# A minibinder against the acetolactate synthase small subunit

Our starting design was a 73-residue helical minibinder, lying across a helical patch and a neighbouring strand of its target, the acetolactate synthase small subunit from Flavobacteriaceae. All structures and binding changes here were computed, not measured.

Target: MNIDSDLTINDSTENILIVCVKNSFGVLENILKTFSEKFIQVESVNSIAIEKQKALKIVLIVKAKNDQLENVIELIRNKAYTIEVENYIDSEVIYNELAYYKISYNYFLNSPITCLIINQHRVEIVEINREFIFLEQKGSRKEIVTFLKEIKSHGLVKFNSSGKIVINKY

Starting design: MEFRFFRSSSYPYNVVLAVLLYRVADDEDKRKLRRLFRRNRRLIRRALRELKRRGVDSRLVRAVERVIREFVR

This is the structural model for those sequences.
């Protein structure tokens, strides 16, 4: 960690937790309860069952002070169902978010600016039907928020995003 | 302005985007798009067939057909 990373240690930061646990009934709820009992805001949760290993992989984005977060991590590590807990900051991972946008078809056809906005961003049309145009974007949170703000007034009907999908660099 | 034909997840709809952009593009971007159409003529012909197969609105299909007639030889 260089000097800039050290400056964020004692502040509330956004951390990426990768929690791997045995996949038993209620385990996700128990993990989330641990954060809520400590009054830690969980910004996003993604979980994927890994059938061959009978495991659940959970990616959590949290905002907490470092010492507070380390206490919760230790509580989770000490549970019998816990296989592993990894804690990262943005600079330690490669990540993308996946977003989908649902745009009114009629608005799209009647608005030349919408095509220009779509082309200016790394956004793809993945489906067209008679009612909607569906867009897909892979990118950083900043890229997604930037495009969302631009497209919001141009026929946007619905937006969904995945949260971060991550892999550690080191 | 940068134009992209290459993403499999947007195929065949990236061709629709390119054709619609052509109609509103300035002269410089129109020249870029014409070069892209000519370089990708097989892709554009395949995209047209796929758009028809998927039942895409005839207005979009006709726009792609016009580009093929005028710029893709």
């Amino acid at each position: 960690m260089n000097i800039d990373s050290d400056l964020t240690i004692n502040d509330s930061t956004e951390n990426i937790l990768i929690v791997c646990v045995k996949n038993s009934f209620g385990v996700l709820e128990n993990i989330l309860k641990t954060f809520s009992e400590k009054f830690i805001q969980v910004e996003s949760v993604n979980s994927i069952a890994i059938e061959k290993q009978k495991a659940l992989k959970i990616v959590l984005i949290v905002k907490a002070k470092n010492d507070q977060l380390e206490n919760v991590i230790e509580l989770i590590r000490n549970k019998a169902y816990t296989i592993e807990v990894e804690n990262y900051i943005d600079s330690e991972v490669i990540y993308n978010e996946l977003a989908y946008y649902k745009i009114s078809y009629n608005y799209f056809l009647n608005s030349p600016i919408t095509c220009l906005i779509i082309n200016q961003h790394r956004v793809e049309i993945v489906e067209i039907n008679r009612e909607f145009i569906f867009l897909e974007q892979k990118g950083s949170r900043k890229e997604i928020v930037t495009f969302l703000k631009e497209i919001k007034s141009h026929g946007l009907v619905k937006f969904n995003s995945s949260g971060k999908i991550v892999i550690n660099k080191y | 302005m940068e134009f992209r034909f290459f993403r499999s997840s947007s195929y065949p709809y990236n061709v629709v985007l390119a054709v619609l952009l052509y109609r509103v593009a300035d002269d410089e971007d129109k020249r870029k798009l014409r070069r892209l159409f000519r370089r990708n003529r097989r892709l554009i012909r395949r995209a047209l067939r796929e758009l028809k197969r998927r039942g895409v609105d005839s207005r979009l299909v006709r726009a792609v057909e016009r580009v093929i007639r005028e710029f893709v030889r």

As we go, residues numbered above 100 are the target's, and the rest are the binder's. The binder's second helix laid Tyr13 along the strand from Ile125 to Ile128, and gathered Leu17, Leu20 and Leu21 around Cys115, with Val24 against Pro112 and Leu116. Asp57, Arg59 and Leu60 covered Tyr105 and Leu109, while Ser10 and the Glu2 backbone hydrogen-bonded to Glu124 and Asn119, respectively. This was our first working design, meaning the best so far.

## 1. F3G, S10A, L17I, L60I

With F3G, S10A, L17I and L60I, predicted affinity was far lower than the working design's. Alanine could not keep Ser10's hydrogen bond, and isoleucine's branching may have fitted poorly where Leu17 had met Cys115, Ile118 and Ile125. No reliable pose emerged to check this.

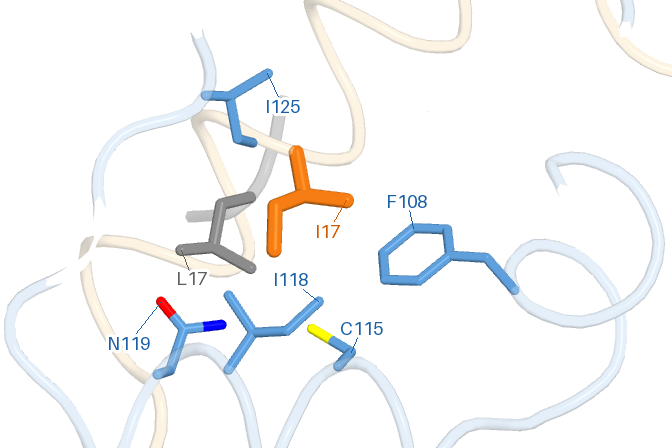
L17I beside target Cys115, Ile118 and Ile125, with the old side chain gray, the new one orange and target residues blue. In every panel, a dashed line is a polar contact in that particular model; the text counts only contacts that most of the models share.

## 2. F3L, R4M, L20K, D57L

The F3L, R4M, L20K and D57L design was a weaker predicted binder. Its placement was uncertain, but lysine brought charge where Leu20 had touched Phe108 and Cys115, and leucine lacked the oxygens Asp57 had offered Tyr105. Either could have hurt.

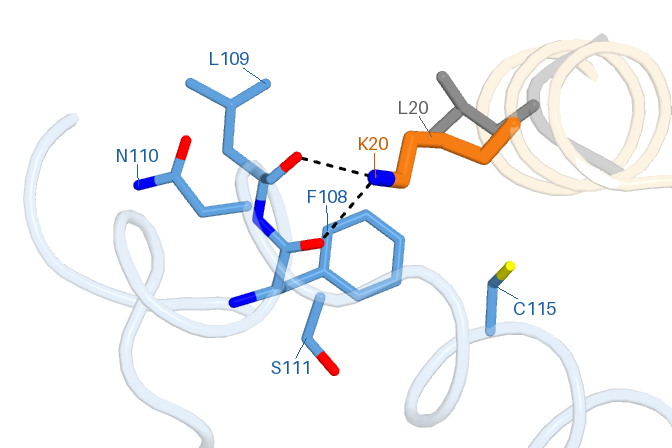
L20K near target Phe108, Leu109 and Cys115.

## 3. E2L, Y13W, L60H

E2L, Y13W and L60H gave a large predicted affinity loss, with no dependable pose. Perhaps tryptophan was too bulky for Tyr13's seat on the strand, or histidine too polar for Leu60's place against Tyr105 and Ile128.

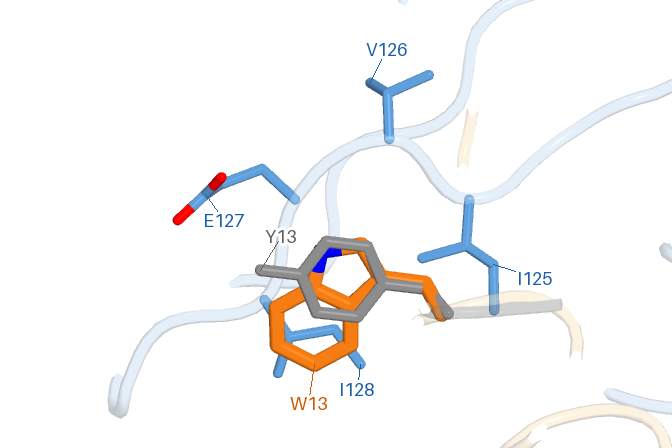
Y13W laid onto the earlier pose, beside target Ile125 to Ile128.

## 4. F3H, S9V, L17W

So here's the deal with F3H, S9V and L17W: modelled binding was much worse. Phe3 and Ser9 had made little or no contact, so suspicion falls on tryptophan crowding Leu17's central site, though the complex was too uncertain to show it.

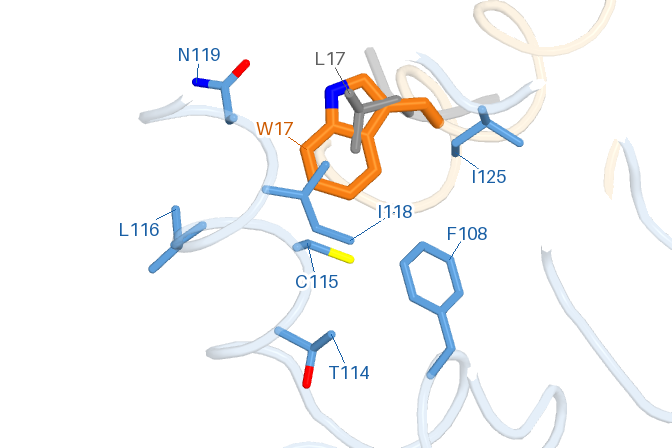
L17W among target Phe108, Cys115, Ile118 and Ile125.

## 5. Y13G, L21R, L60T

According to the prediction, the Y13G, L21R and L60T design bound far worse. It found no clear seat, plausibly because three hydrophobic contacts changed at once: Tyr13 lost its ring, Leu21 became charged, and Leu60 became smaller and more polar.

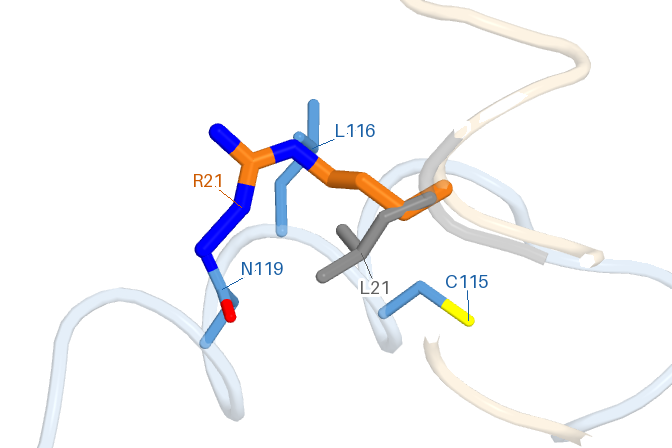
L21R beside target Cys115, Leu116 and Asn119.

## 6. M1Q, R7Y, S10D, D57V

After M1Q, R7Y, S10D and D57V, computed binding was sharply reduced. Aspartate may have repelled Glu124, Ser10's former partner, and valine could not reproduce Asp57's hydrogen bond to Tyr105. The new contacts were unresolved.

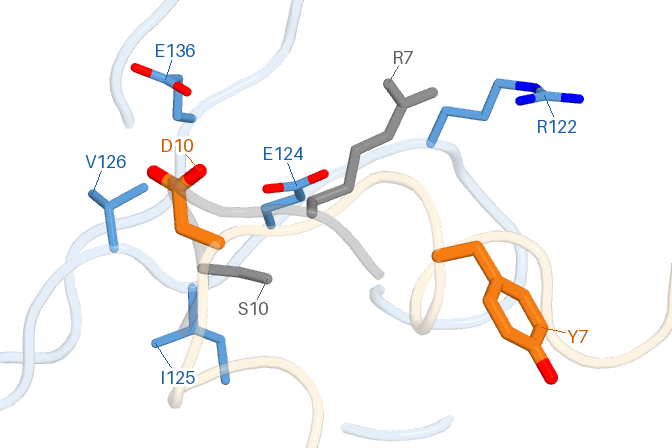
S10D and R7Y laid onto the earlier pose, near target Arg122 and Glu124.

## 7. R4D, L21V, L60K

Expected affinity with R4D, L21V and L60K was much lower. Without a trustworthy pose, we can only suppose that valine fell short of Leu21's partners, Cys115, Leu116 and Asn119, or that lysine suited Leu60's nonpolar surroundings poorly.

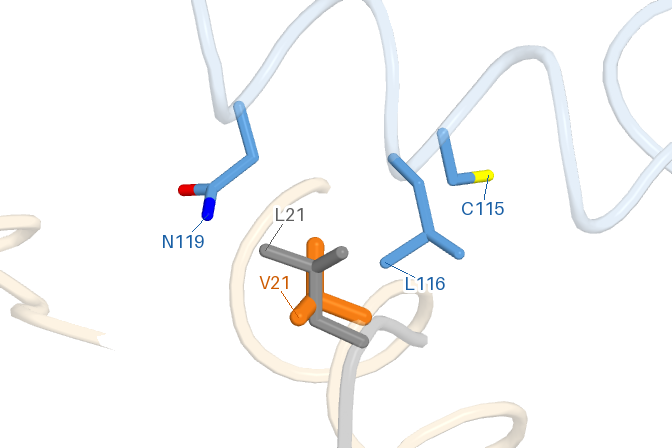
L21V beside target Cys115, Leu116 and Asn119.

## 8. R7K, S10F, Y13V

R7K, S10F and Y13V made a far weaker predicted binder, with no settled position. Phenylalanine removed the hydroxyl that had bonded to Glu124, and valine probably could not span the four strand residues Tyr13 had covered.

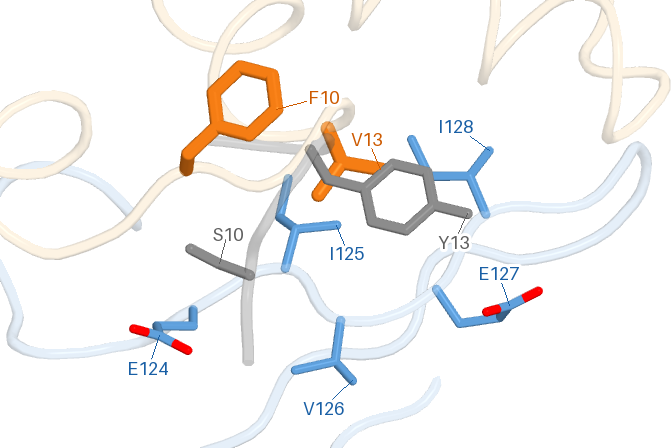
Y13V and S10F along target Glu124 to Ile128.

## 9. S10D, L21F, R54E, R59W

S10D, L21F, R54E and R59W brought a steep loss in predicted affinity. Again an acid replaced Glu124's partner, while large rings replaced Leu21 by Cys115 and Arg59 by Leu109. Repulsion or crowding was plausible, but the pose remained doubtful.

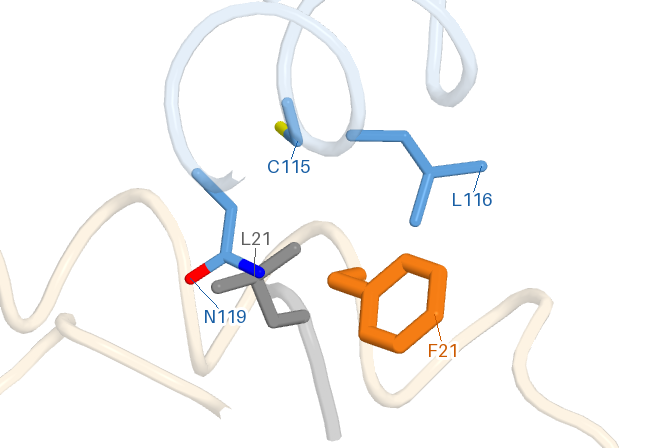
L21F beside target Cys115, Leu116 and Asn119.

## 10. L21I, V24G, L43I

Now take L21I, V24G and L43I: modelled binding was about the same. Ile21 kept leucine's partners, and Ile43 stayed off the interface. Gly24 lost Leu116 and only grazed Pro112, but Val16 and Leu17 reached Phe108, and Leu20 reached Leu109, perhaps compensating. The start remained the working design.

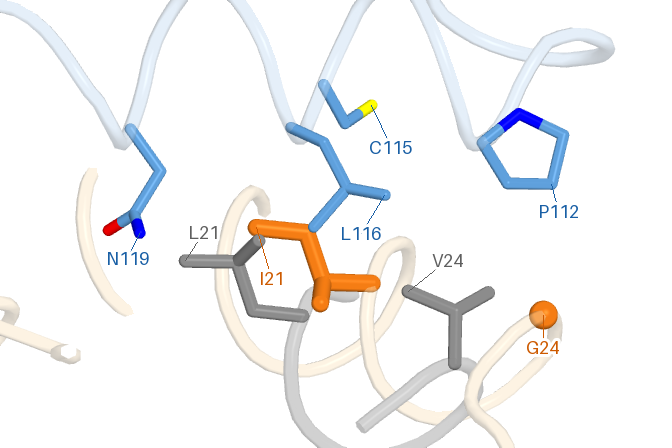
L21I and V24G near target Pro112, Cys115, Leu116 and Asn119.

## 11. M1S, F6L, Y11N

According to the prediction, the M1S, F6L and Y11N design bound better. Tyr11 had made no lasting contact, whereas Asn11 hydrogen-bonded to the backbone of Ile125, a natural job for a small amide beside a strand. That may have outweighed Ser10 letting go of Glu124. Neither Ser1 nor Leu6 held the target steadily, though they could have helped indirectly. All three substitutions were carried forward.

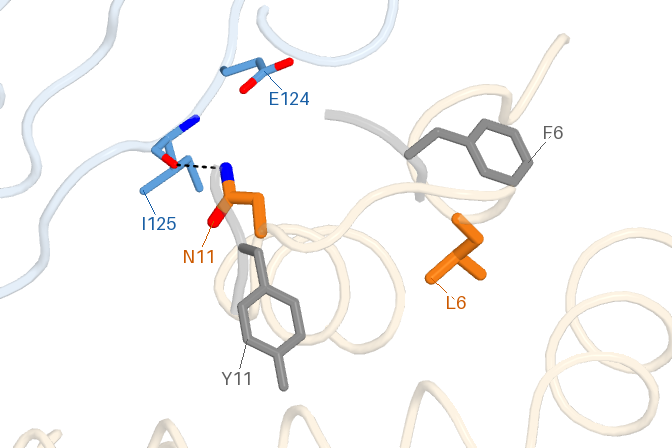
Y11N and F6L with target Glu124 and Ile125.

## 12. R4Q, N11L, D57K, L60A

After R4Q, N11L, D57K and L60A, predicted binding fell far below the new working design's. No firm pose appeared. Leucine could not make Asn11's bond, Asp57 was no longer there for Tyr105, and alanine presumably left a gap where Leu60 had met Tyr105, Leu109 and Ile128.

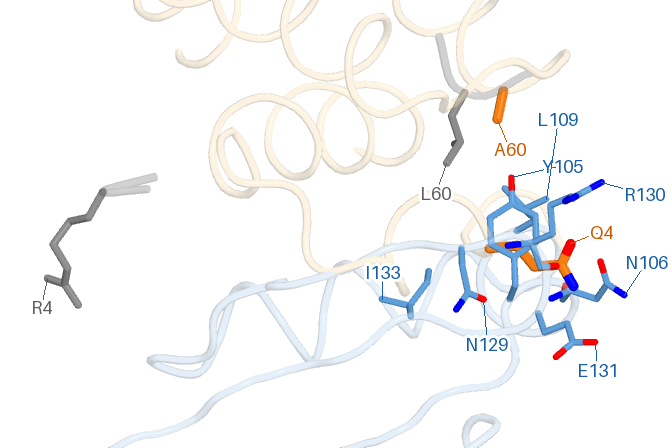
R4Q and L60A laid onto the earlier pose, with target Tyr105, Leu109 and Arg130.

## 13. V16A, V24G, A63H

With V16A, V24G and A63H, computed affinity was higher. Ala16 and Gly24 gave up the valines' contacts, and His63 merely brushed Leu109. Elsewhere, Leu17 gained Asn119, Leu20 gained Leu109, and Arg23 hydrogen-bonded to the Leu109 backbone, although Leu60 left Ile128. Smaller side chains may have let the helix settle more snugly. This became the working design.

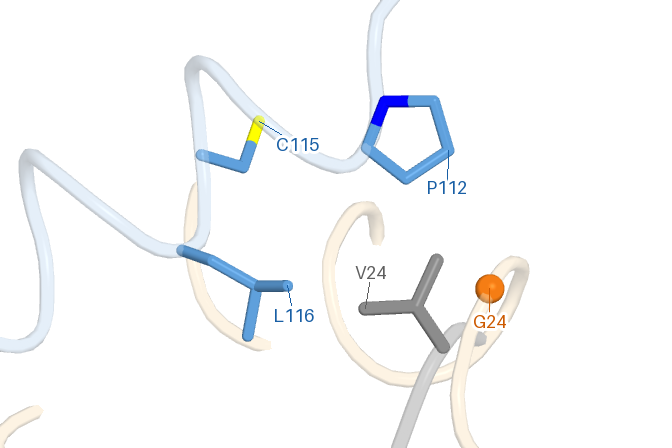
V24G near target Pro112, Cys115 and Leu116.

## 14. R7F, L21I, R59E, R66E

The R7F, L21I, R59E and R66E design was a stronger predicted binder. Ile21 kept the same neighbours, Glu59 retained Leu109 but lost Tyr105, and Phe7 and Glu66 made no steady contact. Arg7's salt bridge to Glu124 disappeared, as did Arg23's hydrogen bond. New packing by the first helix may have repaid those losses: Phe3 met Leu116, Phe5 met Arg122, and Leu6 met Asn119. All four substitutions were kept.

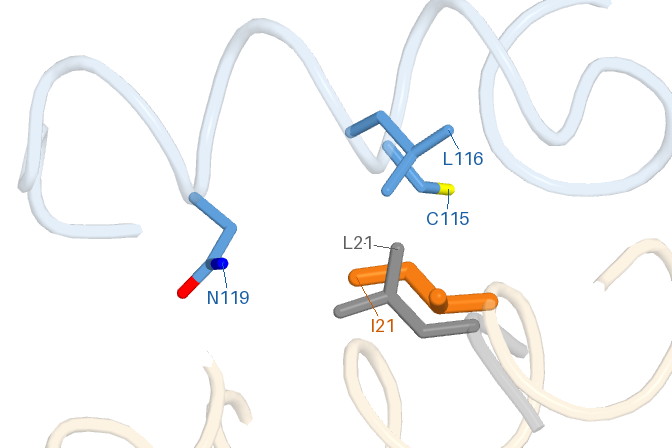
L21I beside target Cys115, Leu116 and Asn119.

## 15. N11Y, L20M, G24V

N11Y, L20M and G24V gave a large predicted affinity loss. Tyr11 rested against Glu124 and Val126, without Asn11's hydrogen bonds to Glu124 and Ile125. Met20 lost Phe108, while Val24 regained Pro112 and Leu116. Glu2 and Leu6 also released Asn119. New contacts, including a salt bridge from Arg54 to Glu127, apparently could not compensate.

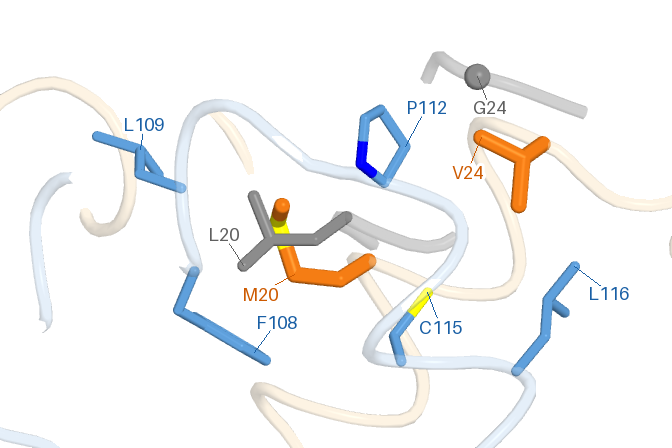
L20M and G24V near target Phe108, Pro112, Cys115 and Leu116.

## 16. N11Y, Y13F, R23Y

And with N11Y, Y13F and R23Y, modelled binding was much worse, leaving no credible pose. Losing Asn11's hydrogen bonds was again a likely cause, but we cannot separate that from removing Tyr13's hydroxyl or replacing Arg23 near Leu109.

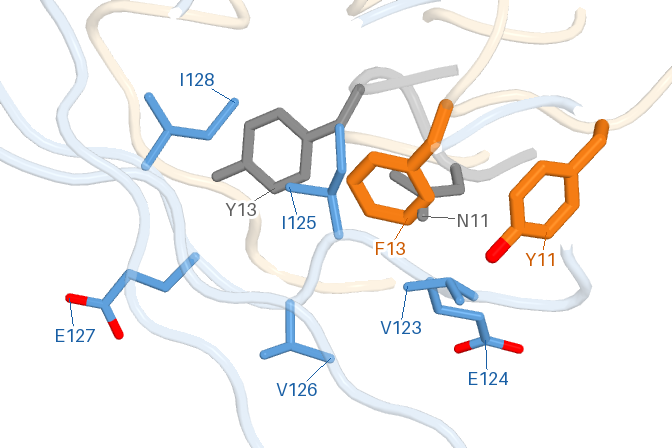
Y13F and N11Y along target Val123 to Ile128.

## 17. F3V, I21Q, E59I

According to the prediction, the F3V, I21Q and E59I design bound far worse. Its placement was unclear, but valine may have shortened Phe3's reach to Leu116, and polar glutamine may have suited Ile21's site by Cys115 and Leu116 poorly.

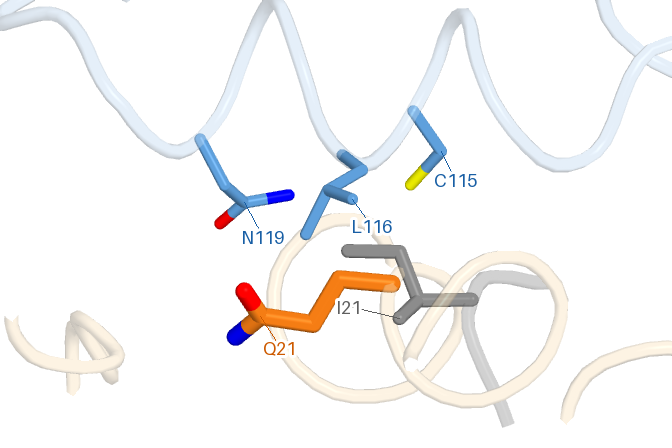
I21Q beside target Cys115, Leu116 and Asn119.

## What this target wants

The overall best was design 14, which accumulated the substitutions of designs 11, 13 and 14. It had a confidently modelled interface and was predicted to bind far better than the start.

Final design: SEFRFLFSSSNPYNVALAVLIYRGADDEDKRKLRRLFRRNRRLIRRALRELKRRGVDSELVRHVEEVIREFVR

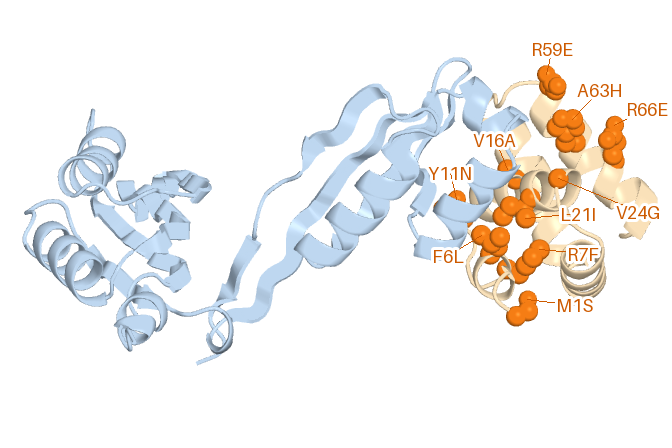
The final complex, with the target pale blue, the binder pale orange and side chains that differ from the start as orange spheres.

So what should you take away? The predictions favored a hydrophobic centre around the target's Cys115: leucines at binder positions 17 and 20, and leucine or isoleucine at 21. Along the target's strand, they favored Tyr13 for broad packing and Asn11 for hydrogen bonds to Glu124 and the Ile125 backbone. On the flanks, they favored Asp57 bonding to Tyr105, Leu60 against Leu109, and hydrophobic residues at 3, 5 and 6. Small residues at 16 and 24 accompanied a gain, though Gly24 also appeared in a neutral design.

The predictions disfavored designs with charged, polar or bulky aromatic residues in that centre, and every design replacing Asn11, Tyr13, Asp57 or Leu60. Because substitutions always came in groups, each preference is an inference, but together they point to a snug aliphatic centre with well-placed hydrogen bonds at its edges.